The target is an antibiotic biosynthesis monooxygenase from Eubacteriales, possibly one domain of it: MSCNAPLYNVNEINVQPGLENSYAKFSHKLNEYLKAKYGEYYIGLELYKNKKKSTKFFVVASYKDKRGIENAAEVIGDDIRRIYDKVWGDKVKRTSIFAFVDYTRLIPPQKNR

The starting design is a 68-residue minibinder: SYRDYVADVIERIKDLREAVAAGELTPEEARRAVERLRRALEIVERVDPHFARDIARVLDPILERANR

Backbone model:
């Protein structure tokens, strides 16, 4: 039985004023889309509001730690970037705070399991 | 609330990393800030240990950068 801990990506989100509710609704729909399309690797996302600045959020996305995850994360990441560009363009700025793959660039990932 | 606490910890980590990269902290100031964040992540670890451990991985490079 696979009991590996989930892997996490954390992104800071800054939306133009007035888009806060639209962005929150978008994040829910994006979560449903990713679960449906990439459920072999994608677990879910949690949206965190910033108390001091209503236009800022953090998105914590979780993935299954299994063989192929680094390649899958690249594919999923490309699709997410495409969706953000299409839906928001420059109205939403998405910045990586932490990405699990960045640590594997310093220590080679374990392959073949 | 716990979710507000998590958002605050993430913000503080981001701010610390930026401050260290900009040379705004002495090595001692950065070391103390990293220690405070590690303790803050212990609270997160009690609820979500895997998330806390994964996020904590960013603190080592921050401290290493600050000590150079």
């Amino acid at each position: 039985m696979s009991c590996n801990a989930p892997l996490y990506n954390v992104n800071e989100i800054n939306v133009q004023p007035g888009l806060e509710n639209s962005y929150a609704k978008f994040s829910h729909k994006l979560n449903e889309y990713l679960k449906a399309k990439y459920g072999e690797y994608y677990i879910g996302l949690e949206l965190y509001k910033n108390k001091k600045k209503s236009t800022k959020f953090f998105v914590v996305a979780s993935y299954k730690d299994k063989r192929g995850i680094e390649n899958a994360a690249e594919v999923i990441g490309d699709d997410i970037r495409r969706i953000y560009d299409k839906v928001w363009g420059d109205k939403v700025k998405r910045t990586s705070i932490f990405a699990f793959v960045d640590y594997t660039r310093l220590i080679p990932p374990q392959k073949n399991r | 609330s716990y979710r507000d606490y998590v958002a605050d910890v993430i913000e503080r980590i981001k701010d610390l990393r930026e401050a260290v990269a900009a040379g705004e902290l002495t090595p001692e100031e950065a070391r103390r800030a990293v220690e405070r964040l590690r303790r803050a992540l212990e609270i997160v670890e009690r609820v979500d240990p895997h998330f806390a451990r994964d996020i904590a991985r960013v603190l080592d490079p921050i401290l290493e950068r600050a000590n150079r």

The binder's first and third helices lie against target strands that present both hydrophobic residues (Tyr8, Val10, Tyr48, Phe58, Val60, Ile97, Phe98) and charged ones (Glu12, Glu46, Lys56). Every structure and effect described here comes from computational prediction, not measurement. Each candidate is built on the best design so far, called the reference, and compared with it.

## V58D

Binder Val58, in helix 3, grazes target Tyr103. Does V58D give better predicted affinity than the reference has?

No, far poorer, and the binder can no longer be placed reliably. A carboxylate is probably costly to bury beside this aromatic surface.

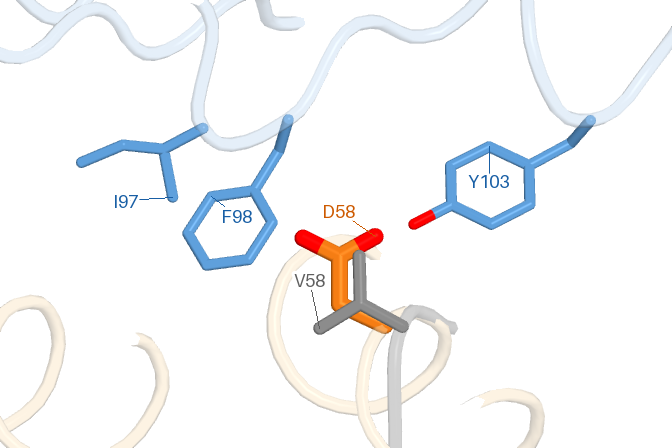
V58D is overlaid on the earlier pose, with the old side chain gray, the new one orange and target Ile97, Phe98 and Tyr103 blue. In every panel, a dashed line is a polar contact in that particular model; the description keeps to bonds found in a majority of the models.

## D4Q/K14L

In binder helix 1, Asp4 touches target Lys51, while Lys14 forms a salt bridge with target Glu12, touches Ile97 and lies near Lys56. Would binding be better or worse after D4Q/K14L?

Much worse, by prediction, with no dependable binding position. Losing the salt bridge may be responsible, but the two swaps are not separated.

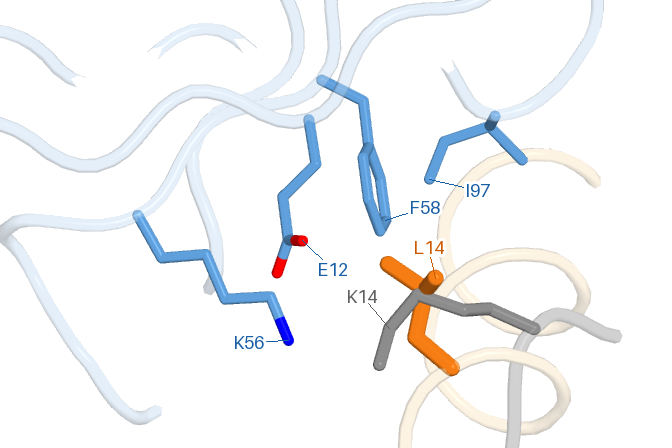
K14L is shown with target Glu12, Lys56, Phe58 and Ile97.

## I55W

Binder Ile55, in helix 3, rests against target Phe98. Does I55W damage binding?

It does; modelled binding suffers severely, and no convincing complex forms. The indole is probably too bulky for this space.

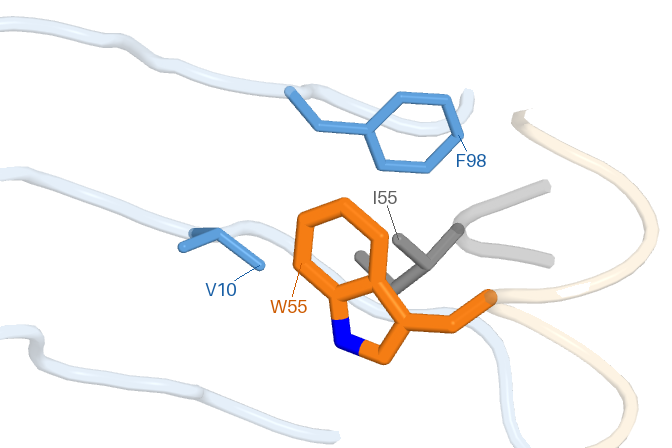
I55W is shown with target Val10 and Phe98.

## D48Q

Asp48, in a binder loop, just brushes target Tyr8. Does D48Q improve on the reference's affinity?

Yes, predicted affinity is better, and this candidate becomes the reference. Binder Gln48 hydrogen-bonds to target Tyr48, plausibly because the longer, neutral side chain reaches farther.

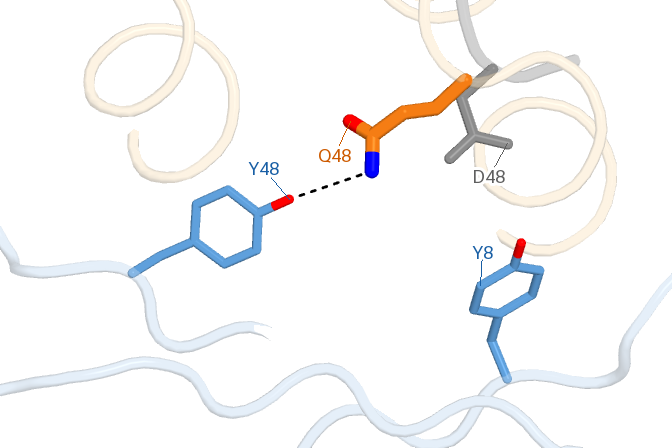
D48Q is shown with target Tyr8 and Tyr48.

## D54A

Binder Asp54, in helix 3, touches target Tyr8 and hydrogen-bonds to its backbone. Would the design bind better or worse after D54A?

Better, as computed, so the swap is kept. Alanine still touches Tyr8, while binder Ile55 and Pro61 gain contacts with target Phe100 and Ile107, respectively. Shedding a partly buried charge and favoring the helix may outweigh the lost hydrogen bond.

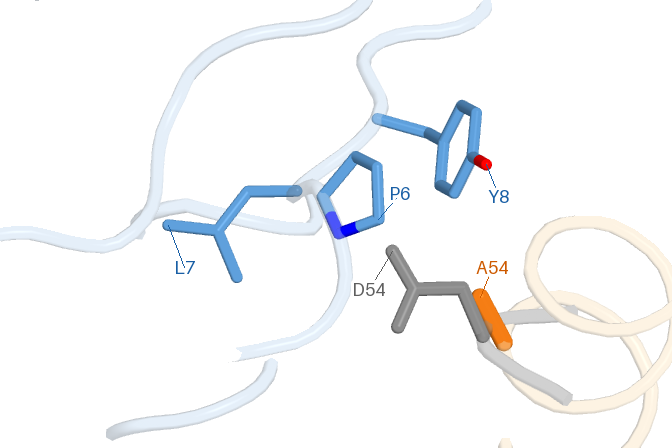
D54A is shown with target Pro6, Leu7 and Tyr8.

## F51L/D60I

In binder helix 3, Phe51 lies against target Tyr8 and Val60, with a backbone hydrogen bond to Tyr8; binder Asp60 has no lasting target contact. Does F51L/D60I harm binding?

It does; predicted binding suffers. Leu51 keeps both neighbors but loses the hydrogen bond, Ile60 stays unengaged, and contacts with target Phe100 and Ile107 disappear. Binder Ala7 does gain target Phe58. The missing ring may matter, though this pair cannot establish that.

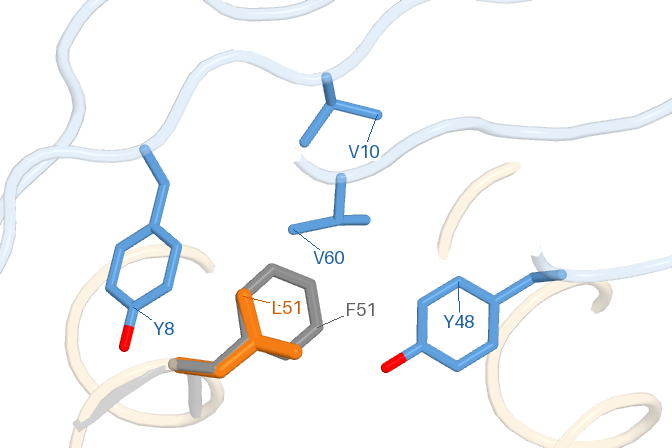
F51L is shown with target Tyr8, Val10, Tyr48 and Val60.

## D60Q

Binder Asp60 has no steady partner on the target. Does D60Q give better affinity than the reference has?

No, predicted affinity is about equal, and the reference stands. Gln60 is also unengaged, and binder Val58 picks up target Val101. Target Phe100 and Ile107 again lose contact, suggesting that those losses do not explain the previous candidate's decline.

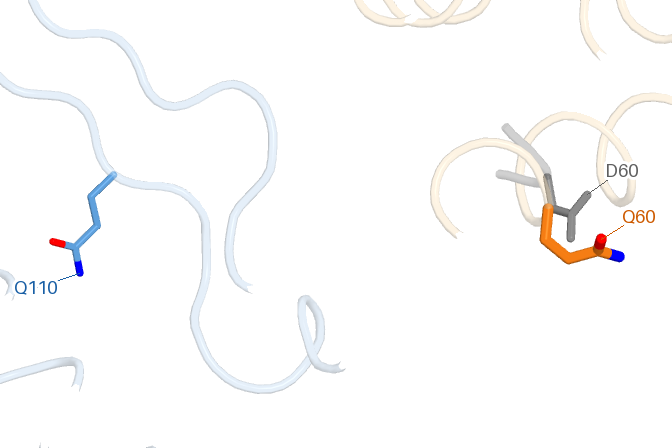
D60Q is shown with target Gln110.

## E11Y

Binder Glu11, in helix 1, forms a salt bridge with target Lys56 and leans on Phe58. Would the binder hold better or worse after E11Y?

Far worse, the prediction says. Tyrosine still meets Phe58, but the salt bridge goes, as does the one between binder Lys14 and target Glu12. These charges appear to work as a network that a ring cannot replace.

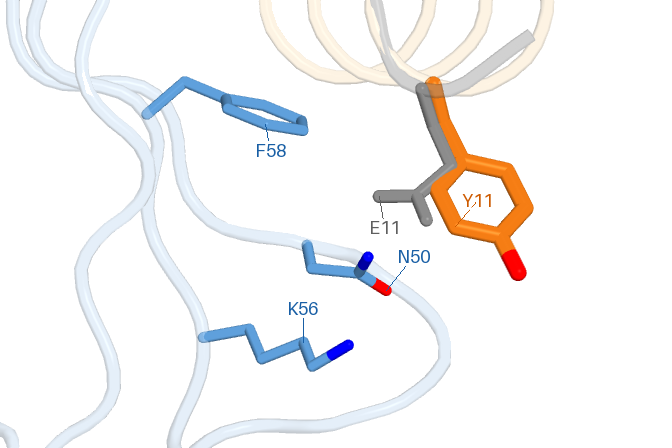
E11Y is shown with target Asn50, Lys56 and Phe58.

## H50D

Binder His50, in helix 3, touches target Ala5, Pro6 and Tyr8. Does H50D weaken binding?

It doesn't; computed binding is stable, and the reference is unchanged. Aspartate keeps the same neighbors, although binder Pro61 loses target Ile107. The imidazole seems dispensable.

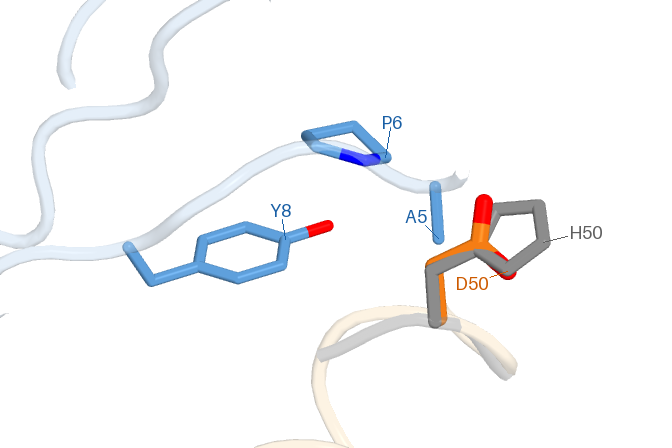
H50D is shown with target Ala5, Pro6 and Tyr8.

## D4Y/I13Y

In binder helix 1, Asp4 touches target Lys51 and Ile13 touches target Phe98. Does D4Y/I13Y raise affinity above the reference's?

Yes, predicted affinity improves, and both swaps carry forward. Tyr4 retains Lys51, and Tyr13 spans target Ile97 and Phe98, although binder Arg17 loses Phe98 and contacts with target Phe100 lapse. Broader aromatic coverage may help, but neither swap can be credited alone.

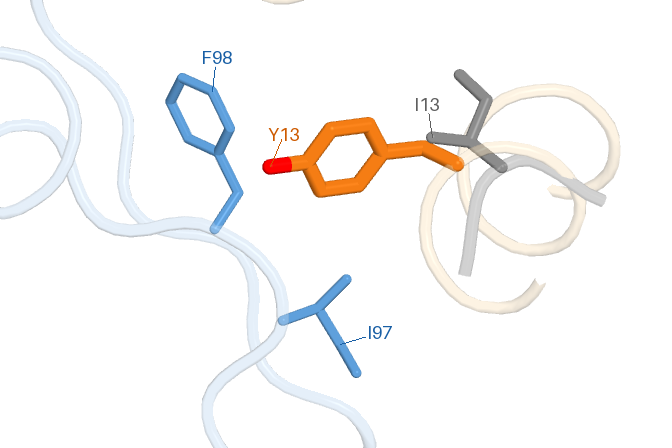
I13Y is shown with target Ile97 and Phe98.

## P61I

Binder Pro61, in helix 3, sits against target Leu106. Would binding be better or worse with P61I?

Worse, as modelled. Isoleucine keeps Leu106 and adds target Ile107, so the contacts do not explain the decline.

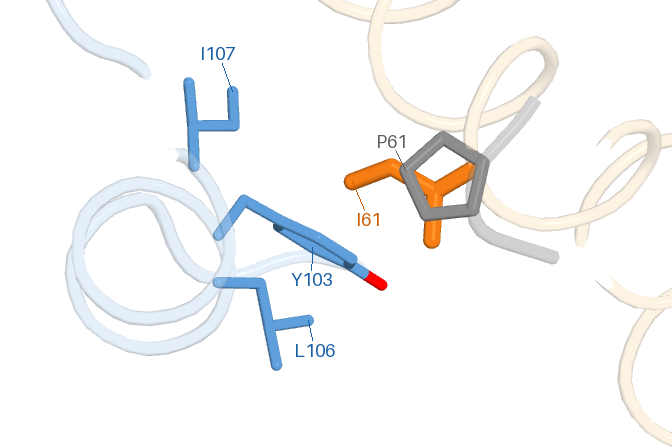
P61I is shown with target Tyr103, Leu106 and Ile107.

## F51L

Binder Phe51 now nestles among target Tyr8, Val10 and Val60, keeping its backbone hydrogen bond to Tyr8. Does F51L alone damage binding?

It does; expected binding weakens. Leucine loses Val10 and the hydrogen bond, and binder Glu11 comes close to the like-charged target Glu12. The larger, flat ring probably fills this hydrophobic patch better, consistent with F51L/D60I.

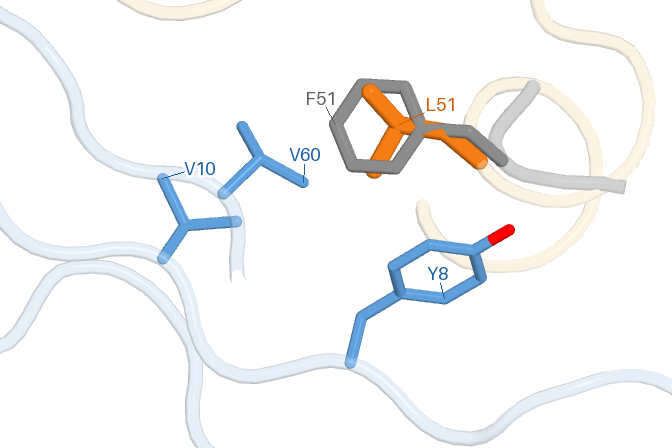
F51L is shown with target Tyr8, Val10 and Val60.

## E11P/P61Q

Binder Glu11 pairs with target Lys56 and touches Phe58, while binder Pro61 meets target Leu106. Does E11P/P61Q give better affinity than the reference has?

No, predicted affinity is far poorer, and the binder's placement becomes uncertain. Proline removes the charge, as tyrosine does, and may also distort helix 1. The share due to P61Q is unknown.

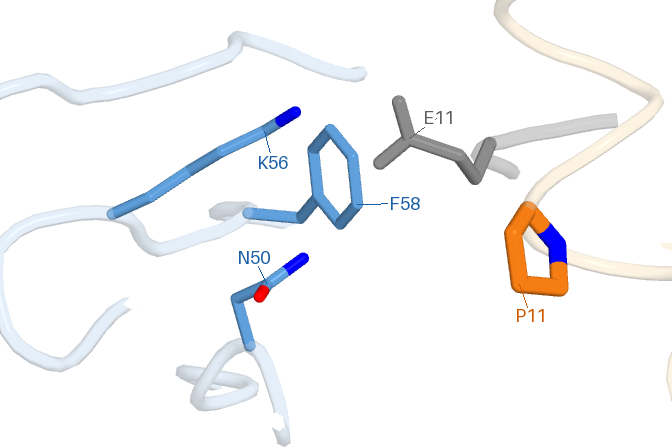
E11P is overlaid on the earlier pose with target Asn50, Lys56 and Phe58.

## V6F/R57M

Binder Val6, in helix 1, contacts target Tyr48; binder Arg57, in helix 3, skims target Ile107. Would the binder grip its target better or worse after V6F/R57M?

Much worse, by computation. Phe6 still meets Tyr48, and Met57 finds no stable partner. Crowding by the ring or loss of the charge could contribute, but the contacts offer no clear explanation.

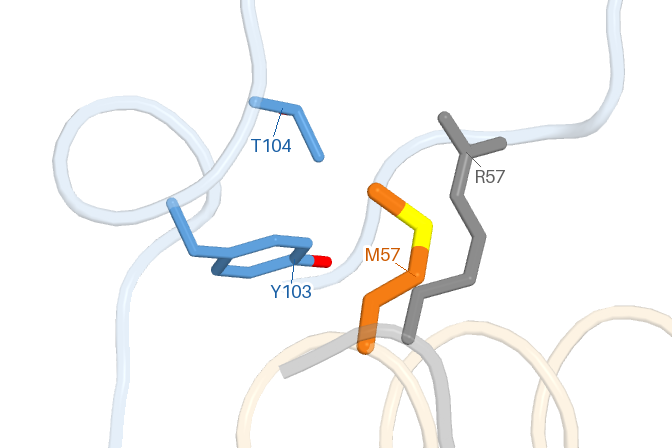
R57M is shown with target Tyr103 and Thr104.

## R3Q/V58F

Binder Arg3, in helix 1, forms a salt bridge with target Glu46, hydrogen-bonds to the Leu47 backbone and touches Tyr48. Binder Val58 contacts target Phe98 and Tyr103. Does R3Q/V58F hurt binding?

It does; predicted binding suffers. Gln3 keeps only Tyr48, binder Phe58 adds target Asp102, and binder Phe51 loses its backbone hydrogen bond. The lost polar links plausibly outweigh the extra contact, though either swap could be responsible.

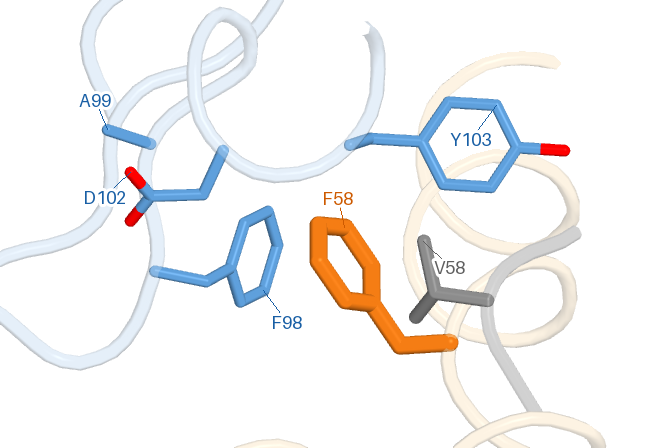
V58F is shown with target Phe98, Ala99, Asp102 and Tyr103.

## I55K

Binder Ile55 still rests against target Phe98. Does I55K improve affinity over the reference?

No, modelled affinity is far poorer, with no trustworthy arrangement of the complex. Burying a charge is probably costly, and together with I55W this suggests a need for a modestly sized hydrophobic residue.

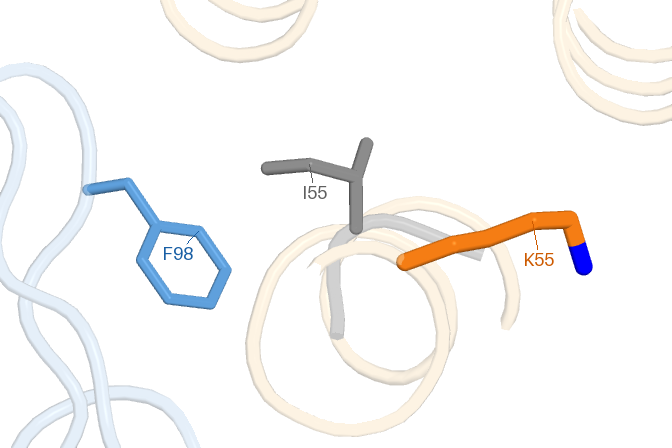
I55K is overlaid on the earlier pose with target Phe98.

## What the predictions favor

The best design carries D4Y/I13Y/D48Q/D54A, has a confidently modelled interface and is predicted to bind far better than the start: SYRYYVADVIERYKDLREAVAAGELTPEEARRAVERLRRALEIVERVQPHFARAIARVLDPILERANR

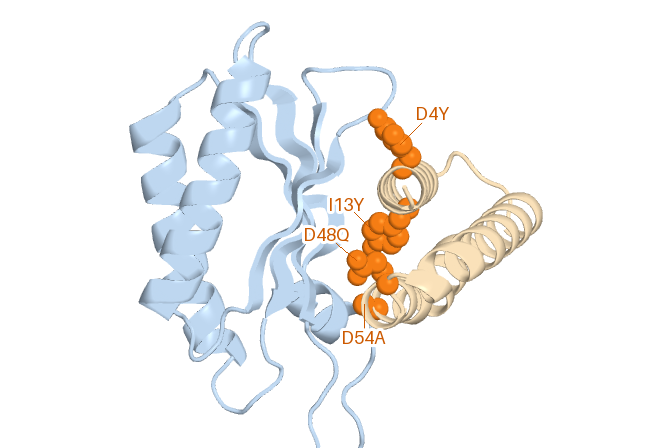
The whole final complex shows the target pale blue, the binder pale orange and the side chains that differ from the start as orange spheres.

In binder helix 1, the predictions favor complementary charges: Glu11 facing target Lys56 and, judging from paired swaps, Lys14 and Arg3 facing target Glu12 and Glu46. Tyrosines at binder positions 4 and 13 are favored together, and Ile10, never varied, covers target Val10 and Phe58. In the binder's loop, Gln48 is preferred to aspartate, although its hydrogen bond is not among the final contacts.

In binder helix 3, they favor aromatic Phe51 among target Tyr8, Val10 and Val60, a small neutral residue at 54, and compact hydrophobic residues at 55 and 58 against target Phe98. Binder Pro61 is preferred to isoleucine, while positions 50 and 60 tolerate the polar swaps tried. The things to avoid are charge at 55 or 58, excess bulk at 55, loss of the ring at 51 and disruption of the helix 1 salt bridges.